Q: The target is the bacterial CRISPR-associated endoribonuclease Cas2: MKTRYLICYDITRPRRLQRIHKFLKARGFHIQYSVFLLHLGWQQFQEVKDEISEIINAKYDDVRIYPLPSACKEVILGIGNRLPKDIQFFT

The starting antibody Fv, numbered sequentially along each chain, is: VH: EVQLVESGGGLVQPGGSLRLSCAASGYTLSSDITHWVRQAPGKGLEWVGMIIPGVGSTRFNPNFKDRFTISADTSKNTAYLQMNSLRAEDTAVYYCATEGDTPYTLAYWGQGTLVTVSS VL: DIQMTQSPSSLSASVGDRVTITCKSSQSIYNSRHNINLLAWYQQKPGKAPKLLIYWASYLQSGVPSRFSGSGSGTDFTLTISSLQPEDFATYYCQQSGSNPWTFGQGTKVEIK

Backbone model:
């Protein structure tokens, strides 16, 4: 069973920022700057958490991971709302 | 490895419409942000806008937002620039570009497609 | 909109010269969230797409010769070519991504003499 994970990060050093960006870009959807959506099974999720932990400095960086409900729909406000949208968090 | 190929440019009359395509290869379109940048003949570079393909959110240079639309078809690994109500000043080479591993900057560019708006 | 002003608009230099191009933004483009300046430098040769040289003001893009370097912060930025080569004949652009719309400098044309 796979779950969608919204991964948000504040990385305070450029080289670590580049590393986490490259890692997530290879494995998911780019949602916003410093926000990716990954679709993972439980074992894949544990591996992703471990790799992110190796990239970041826990003293200075902040990474938050939110599992999404299966029937999650996005609401877009601001400049994105000028486009017709039924927004999907899927591939 | 990463390649972007624009197509769909050509001659169009003022007031007309044109859709440009940006075919991506060597990466999955949904994993990266696609930008459109244009360059009028003999002039500098002008950012048109971008699409964040995971949810289809777009951002536009205000000069274009009412006339231009950016979209993507992830099943075809292709982004699009729809241009409406074209004017002579829209004559330019249109590039697509992606950020790659350097977020907030344009690491990979296509070779561009020429749009000429002329009576 | 953040305006980007480059100096000079054009220059001529000899092979081996040190070349300096400056770029000023009308407001700070420092991103405190990531401790980076959102400034890029591009090289464009006639008939070709721009090529990324420097990202985040001072980071050299992969495959770019080490004679290129970037410096500066906040509003004042510099591209330096330490020893100009014949293949460096091009137009150079700075670009900010600190605010939408993204904006480019007007360009600096470098001619080899």
């Amino acid at each position: 069973m796979k779950t969608r994970y919204l991964i948000c990060y504040d990385i305070t050093r450029p080289r670590r920022l580049q590393r986490i960006h490259k890692f997530l870009k290879a494995r998911g959807f780019h949602i916003q700057y410093s926000v990716f959506l990954l679709h993972l099974g439980w074992q894949q999720f544990q591996e992703v958490k471990d790799e992110i932990s190796e990239i970041i400095n826990a003293k200075y960086d902040d990474v938050r991971i939110y599992p999404l409900p299966s029937a999650c729909k996005e609401v877009i406000l601001g400049i994105g709302n000028r486009l017709p949208k039924d927004i999907q968090f899927f591939t | 490895e990463v390649q972007l190929v624009e197509s769909g440019g050509g001659l169009v009359q003022p007031g007309g419409s044109l859709r440009l395509s940006c075919a991506a290869s060597g990466y999955t379109l949904s994993s990266d942000i696609t930008h459109w940048v244009r360059q009028a003949p003999g002039k500098g570079l002008e950012w048109v806008g971008m699409i964040i393909p995971g949810v289809g959110s777009t951002r536009f240079n205000p000069n274009f937002k009412d006339r231009f639309t950016i979209s993507a078809d992830t099943s075809k690994n292709t982004a699009y620039l729809q241009m409406n109500s074209l004017r002579a000043e829209d004559t330019a080479v249109y590039y697509c570009a992606t950020e790659g591993d350097t977020p907030y900057t344009l690491a990979y560019w296509g070779q561009g497609t020429l749009v000429t708006v002329s009576s | 909109d953040i305006q980007m002003t480059q100096s000079p608009s054009s220059l001529s230099a000899s092979v081996g010269d040190r070349v300096t191009i400056t770029c000023k933004s009308s407001q700070s483009i420092y991103n405190s969230r990531h401790n980076i300046n959102l400034l890029a430098w591009y090289q464009q040769k006639p008939g070709k797409a721009p090529k990324l040289l420097i990202y985040w003001a001072s980071y050299l893009q992969s495959g770019v010769p080490s004679r290129f370097s970037g410096s500066g912060s906040g509003t004042d930025f510099t591209l330096t070519i330490s020893s100009l080569q014949p293949e460096d004949f091009a137009t150079y652009y700075c670009q900010q991504s600190g605010s939408n719309p993204w904006t480019f400098g007007q360009g600096t044309k470098v001619e080899i003499k």

A: All structures and effects on binding here are computed predictions, not measurements.

Q: What does heavy Pro103Phe do, in CDR-H3?

A: The proline rests against target His21. Replacing it is predicted to impair binding. The mutant has no reliable pose, so any reason is inference: the loop may need proline's rigidity or small size.

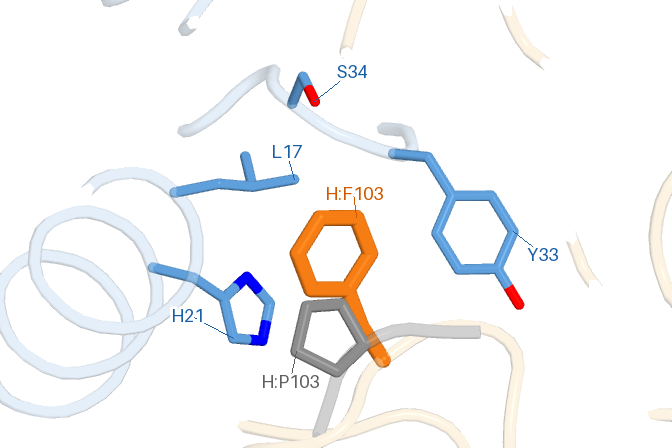
Heavy Pro103Phe is shown near target Leu17, His21, Tyr33 and Ser34, with the old side chain gray, the new one orange and target residues blue. Here and below, any dashes link polar atoms that lie close in one sampled model; the description keeps to bonds found in a majority of the models.

Q: And light Arg33Gly, in CDR-L1?

A: The arginine lies against target Asp10, forms a salt bridge with it and hydrogen-bonds to the backbone of target Tyr9. The mutant ranks lower. Its placement is uncertain, but glycine has no side chain to supply either bond.

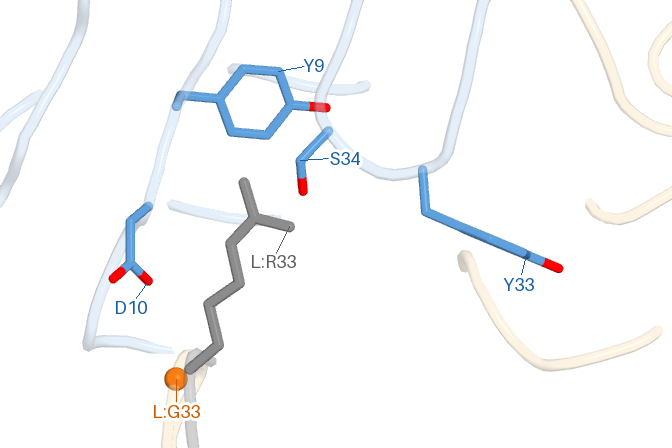
Light Arg33Gly is shown with target Tyr9, Asp10, Tyr33 and Ser34.

Q: What about heavy Ile33Phe/Glu99His?

A: Heavy Ile33, in CDR-H1, touches target His30 and Tyr33, while heavy Glu99, in CDR-H3, contacts and hydrogen-bonds to that same tyrosine. The pair is predicted to be strongly deleterious. No dependable pose emerges, and this mutant cannot apportion the blame.

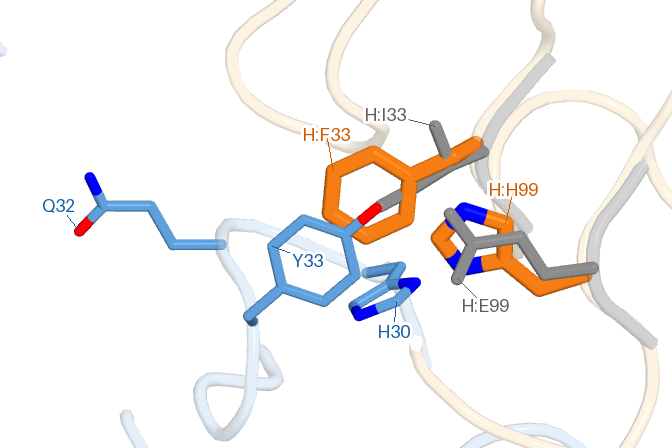
Heavy Ile33Phe/Glu99His is overlaid on the earlier design's pose, beside target His30, Gln32 and Tyr33.

Q: How does heavy Glu99Met with light Arg33Asp fare?

A: The glutamate bonds to target Tyr33 and the arginine to target Tyr9 and Asp10. This is a far poorer predicted binder, with no trustworthy pose. Methionine is a poor hydrogen-bond partner, and aspartate would bring a negative charge near target Asp10; either could contribute.

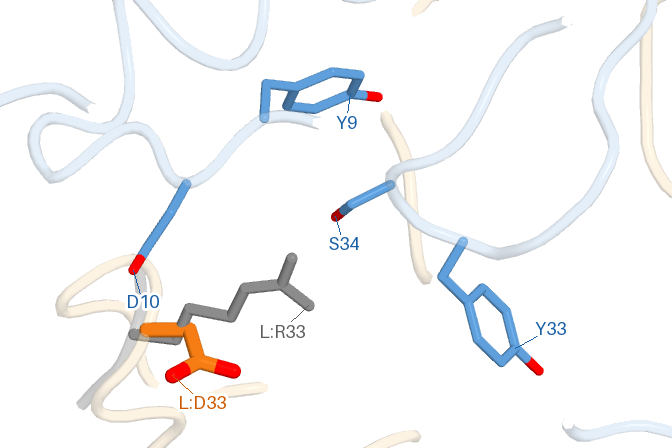
Light Arg33Asp is shown with target Tyr9, Asp10, Tyr33 and Ser34.

Q: And heavy His35Tyr with light Tyr59Glu?

A: Heavy His35, in CDR-H1, only grazes target Tyr33, and light Tyr59, in CDR-L2, lies against target Pro14 and Arg15. The mutant ranks far lower and cannot be placed reliably. Crowding in the heavy chain or loss of the light chain's aromatic surface could be responsible.

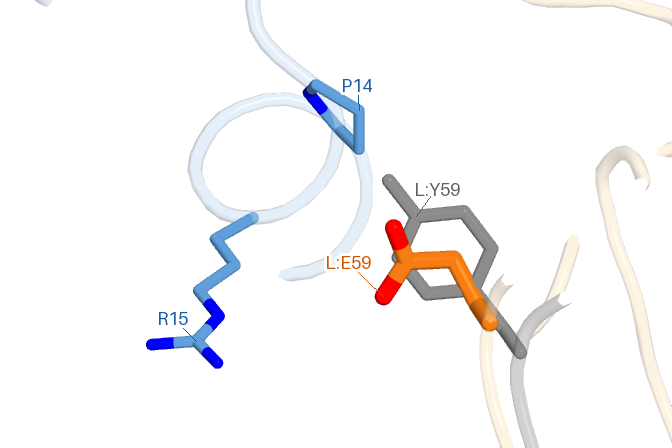
Light Tyr59Glu is shown with target Pro14 and Arg15.

Q: What happens with heavy Gly100Gln, in CDR-H3?

A: The glycine hydrogen-bonds to target His21 through its backbone. The mutation is predicted to improve binding, and this mutant becomes the running best. Glutamine keeps that bond while also touching and hydrogen-bonding to target Lys25. Heavy Asp101 loses its salt bridge to the lysine, but the new polar side chain apparently more than compensates.

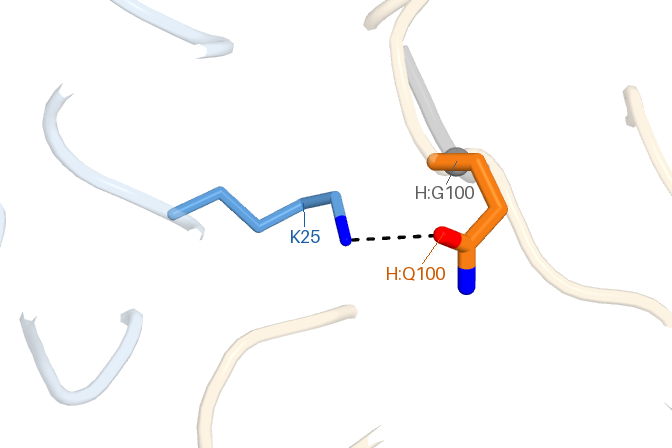
Heavy Gly100Gln is shown with target Lys25.

Q: What does heavy Pro103Phe do on this background?

A: The proline still sits against target His21. The mutant ranks far below the running best. Again no pose is dependable, and the inference remains that this loop favors a compact, rigid residue.

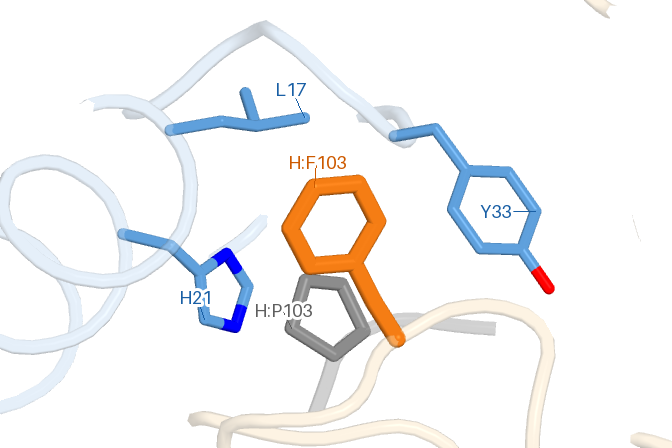
Heavy Pro103Phe is shown with target Leu17, His21 and Tyr33.

Q: What about heavy Gly54Tyr/Glu99His?

A: Heavy Gly54, in CDR-H2, just brushes target His30, and heavy Glu99 bonds to target Tyr33. The pair is predicted to impair binding severely, and its pose is unresolved. Every mutant lacking Glu99 so far has fallen sharply, which casts suspicion on that change without isolating it.

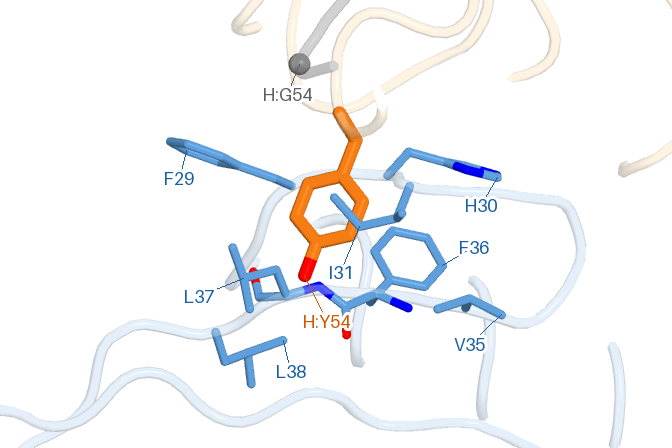
Heavy Gly54Tyr is overlaid on the earlier design's pose, near target Phe29, His30, Ile31 and Leu37.

Q: And heavy Asp101Met/Pro103Phe?

A: Heavy Asp101, in CDR-H3, touches target Lys22 and uses its backbone to hydrogen-bond to target Gln18; the proline meets target His21. This is a much poorer predicted binder, without a reliable pose. Pro103Phe alone causes a large drop, so little can be learned about the methionine.

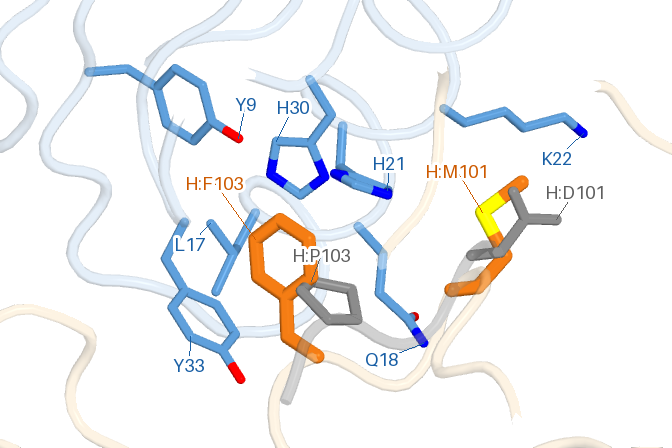
Heavy Asp101Met/Pro103Phe is shown near target Leu17, Gln18, His21, Lys22 and Tyr33.

Q: How does heavy Ile33Phe do by itself?

A: The isoleucine contacts target His30 and Tyr33. The mutation is predicted to be deleterious. Phenylalanine keeps both contacts and adds target Gln32, while heavy Gln100 stops packing against target Lys25. On this background the larger ring may unsettle nearby contacts, though the cause is unclear.

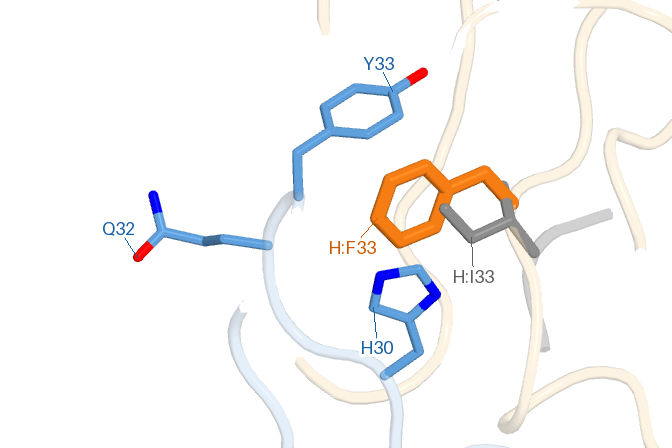
Heavy Ile33Phe is shown with target His30, Gln32 and Tyr33.

Q: What about light Tyr55Arg, in the framework?

A: The tyrosine both lies against target Gln18 and hydrogen-bonds to it. The mutant ranks lower. Arginine keeps the bond but not the packing. Heavy Asp101 regains its salt bridge to target Lys25, but heavy Ser30 loses its backbone bond to target His30, and packing is lost between heavy Gln100 and target Lys25 and between light His34 and target Asp10. The ring may help seat the whole Fv.

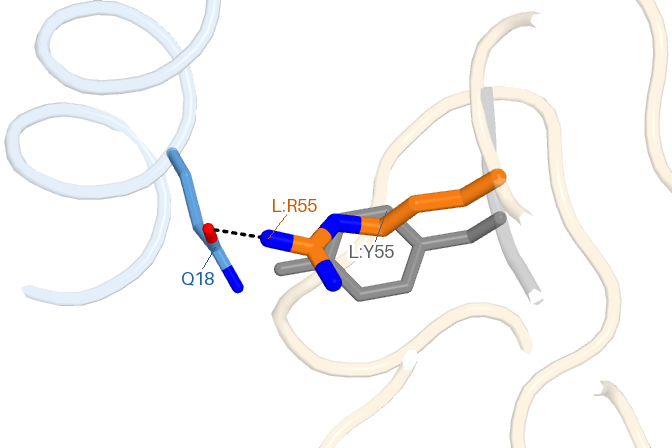
Light Tyr55Arg is shown with target Gln18.

Q: And light Trp102Pro, in CDR-L3?

A: The tryptophan makes only glancing contact with target Tyr33. The change is predicted to impair binding. Proline has no consistent contact with the target. So small a loss hardly explains the result; the tryptophan may support the neighboring loops.

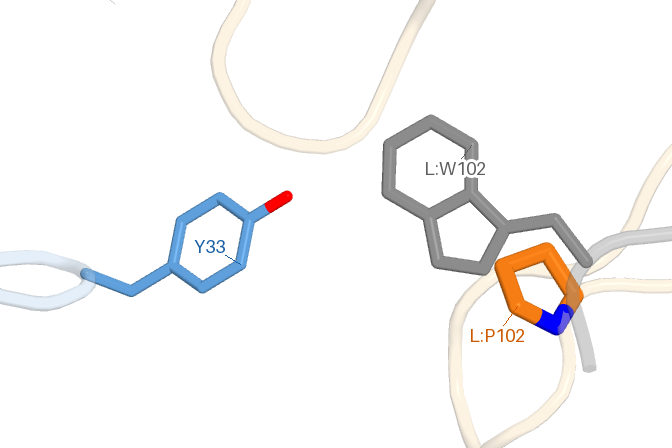
Light Trp102Pro is shown with target Tyr33.

Q: What does light Arg33Gly do now that heavy Gln100 is present?

A: The arginine still bonds to target Asp10 and the Tyr9 backbone. The mutant is a poorer predicted binder. Glycine merely skims target Asp10, Ile11 and Thr12, which suggests that the long, positive side chain matters here.

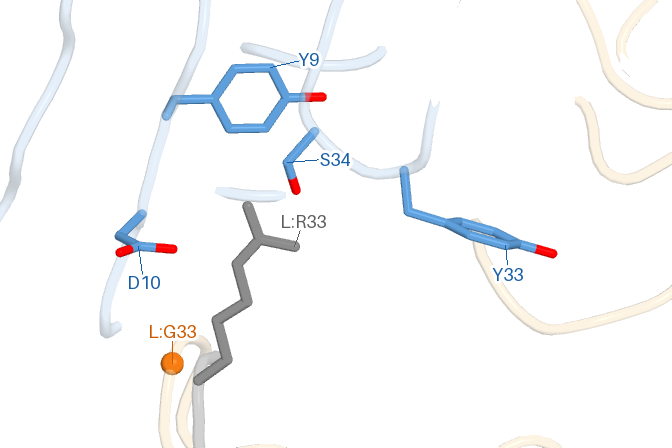
Light Arg33Gly is shown with target Tyr9, Asp10, Tyr33 and Ser34.

Q: What about heavy Glu99Pro/Gln100Gly?

A: The glutamate bonds to target Tyr33, and the glutamine to target His21 and Lys25. The pair is predicted to be strongly deleterious, with no credible pose. It undoes the earlier gain and removes the acidic side chain, and proline may also distort the loop.

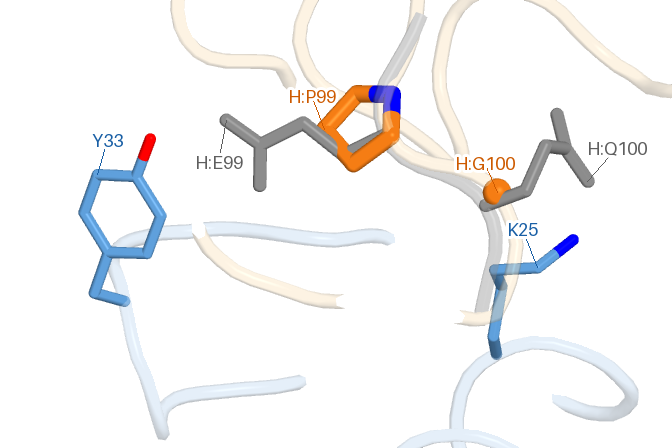
Heavy Glu99Pro/Gln100Gly is overlaid on the earlier design's pose, beside target Lys25 and Tyr33.

Q: How does heavy Ile33Phe/Gly54Tyr fare?

A: The isoleucine touches target His30 and Tyr33, and the glycine scarcely reaches target His30. The mutant ranks higher and becomes the running best, carrying both mutations alongside heavy Gln100. Heavy Phe33 adds target Gln32, and heavy Tyr54 lies on target Phe29, Ile31 and Leu37. Light Asn35 gains a hydrogen bond to the target Thr12 backbone, while heavy Ser31 no longer packs against target Lys25.

Since Ile33Phe alone ranks lower, covering that hydrophobic patch with tyrosine plausibly makes the difference. Gly54Tyr is never assessed alone, however, so the rings may depend on each other.

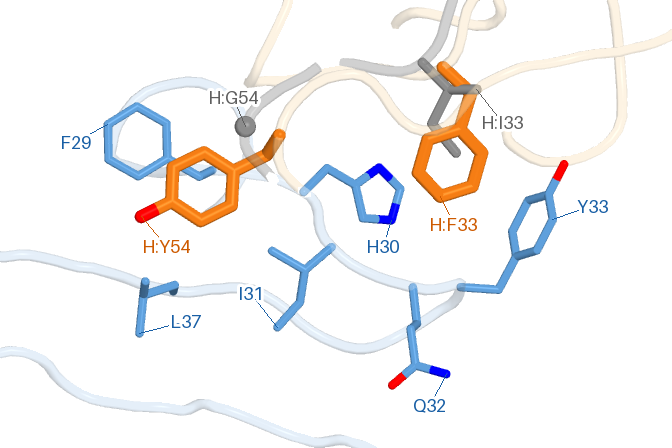
Heavy Ile33Phe/Gly54Tyr is shown with target Phe29, His30, Ile31, Gln32, Tyr33 and Leu37.

Q: And heavy Asp101Met by itself?

A: The aspartate touches target Lys22 and makes a backbone hydrogen bond to target Gln18. The mutation is predicted to be beneficial and joins the running best. Methionine preserves both contacts and also lies against target Lys25. The aspartate's salt bridge was already gone, so a flexible nonpolar side chain probably makes better use of the lysines' hydrocarbon stems.

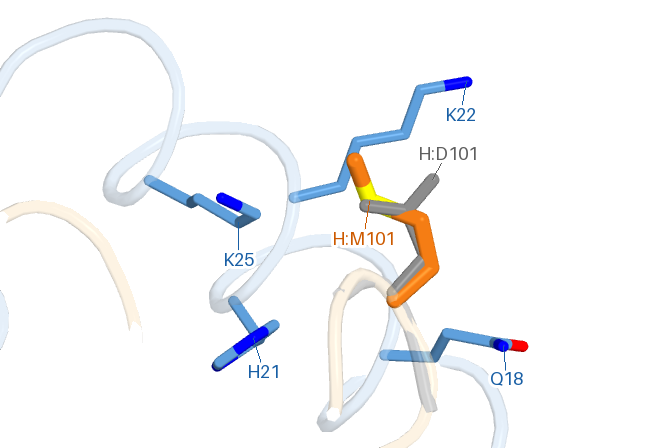
Heavy Asp101Met is shown with target Gln18, His21, Lys22 and Lys25.

Q: What does heavy Pro103Phe do in this setting?

A: The proline now contacts target His21 and Tyr33. The mutant ranks far lower. Phenylalanine keeps both and reaches target Leu17, which light Trp56 stops touching. Heavy Met101 gains contact with target His21, and heavy Ser31 a backbone hydrogen bond to target Lys25. These additions evidently do not compensate: the ring may crowd the tryptophan, or the loop may lose its shape.

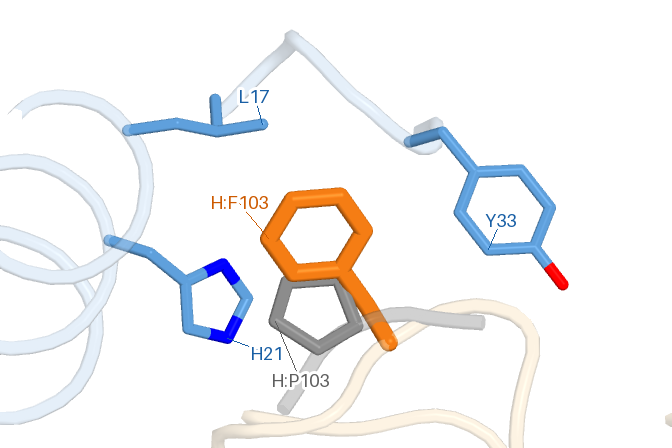
Heavy Pro103Phe is shown with target Leu17, His21 and Tyr33.

Q: What about heavy Asp32Ser, in CDR-H1?

A: The aspartate forms a salt bridge with target Lys25. The change is predicted to impair binding. Serine offers the lysine only a hydrogen bond, and heavy Met101 loses both its contact with that lysine and its backbone bond to target Gln18. The negative charge likely holds the lysine in place.

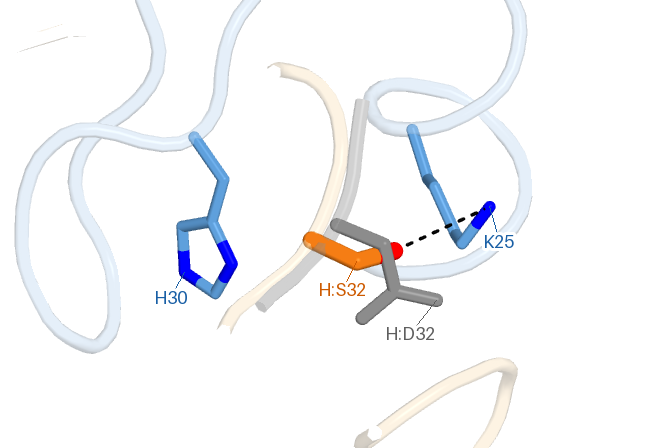
Heavy Asp32Ser is shown with target Lys25 and His30.

Q: Which design ranks highest overall?

A: The one carrying heavy Ile33Phe/Gly54Tyr/Gly100Gln/Asp101Met, with the light chain unchanged. It is a far better predicted binder than the starting Fv, though its modelled interface is only moderately certain.

Its sequence is: VH: EVQLVESGGGLVQPGGSLRLSCAASGYTLSSDFTHWVRQAPGKGLEWVGMIIPYVGSTRFNPNFKDRFTISADTSKNTAYLQMNSLRAEDTAVYYCATEQMTPYTLAYWGQGTLVTVSS VL: DIQMTQSPSSLSASVGDRVTITCKSSQSIYNSRHNINLLAWYQQKPGKAPKLLIYWASYLQSGVPSRFSGSGSGTDFTLTISSLQPEDFATYYCQQSGSNPWTFGQGTKVEIK

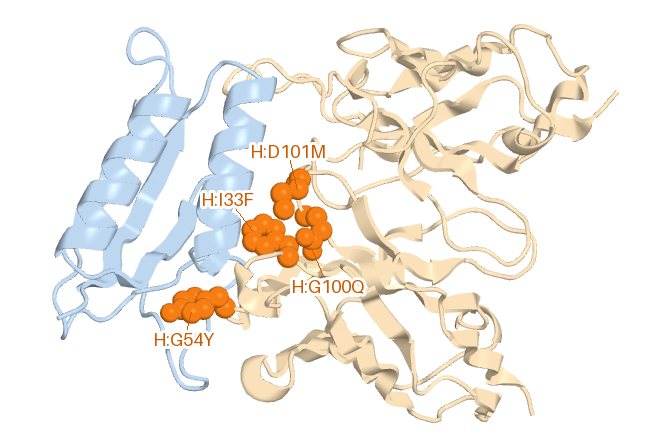
The final complex is shown with the target pale blue, the binder pale orange and the side chains that differ from the start as orange spheres.

Q: What does this target want from a binder?

A: Around target Lys22 and Lys25, the predictions favor a mixture: an acid at heavy 32, a neutral hydrogen-bonding side chain at heavy 100 and a flexible nonpolar one at heavy 101. On the strand surface, they favor tyrosine at heavy 54 over target Phe29, Ile31 and Leu37, paired with phenylalanine at heavy 33.

They also favor keeping light Arg33 opposite target Asp10, light Tyr55 against target Gln18, and the compact heavy Pro103 against target His21. Heavy Glu99 at target Tyr33 and light Tyr59 at target Pro14 and Arg15 look worth keeping too, although neither is changed alone.

The changes they disfavor are phenylalanine at heavy 103, heavy Phe33 without Tyr54, loss of the salt bridges from heavy 32 or light 33, and proline in place of light Trp102, little as that residue touches the target.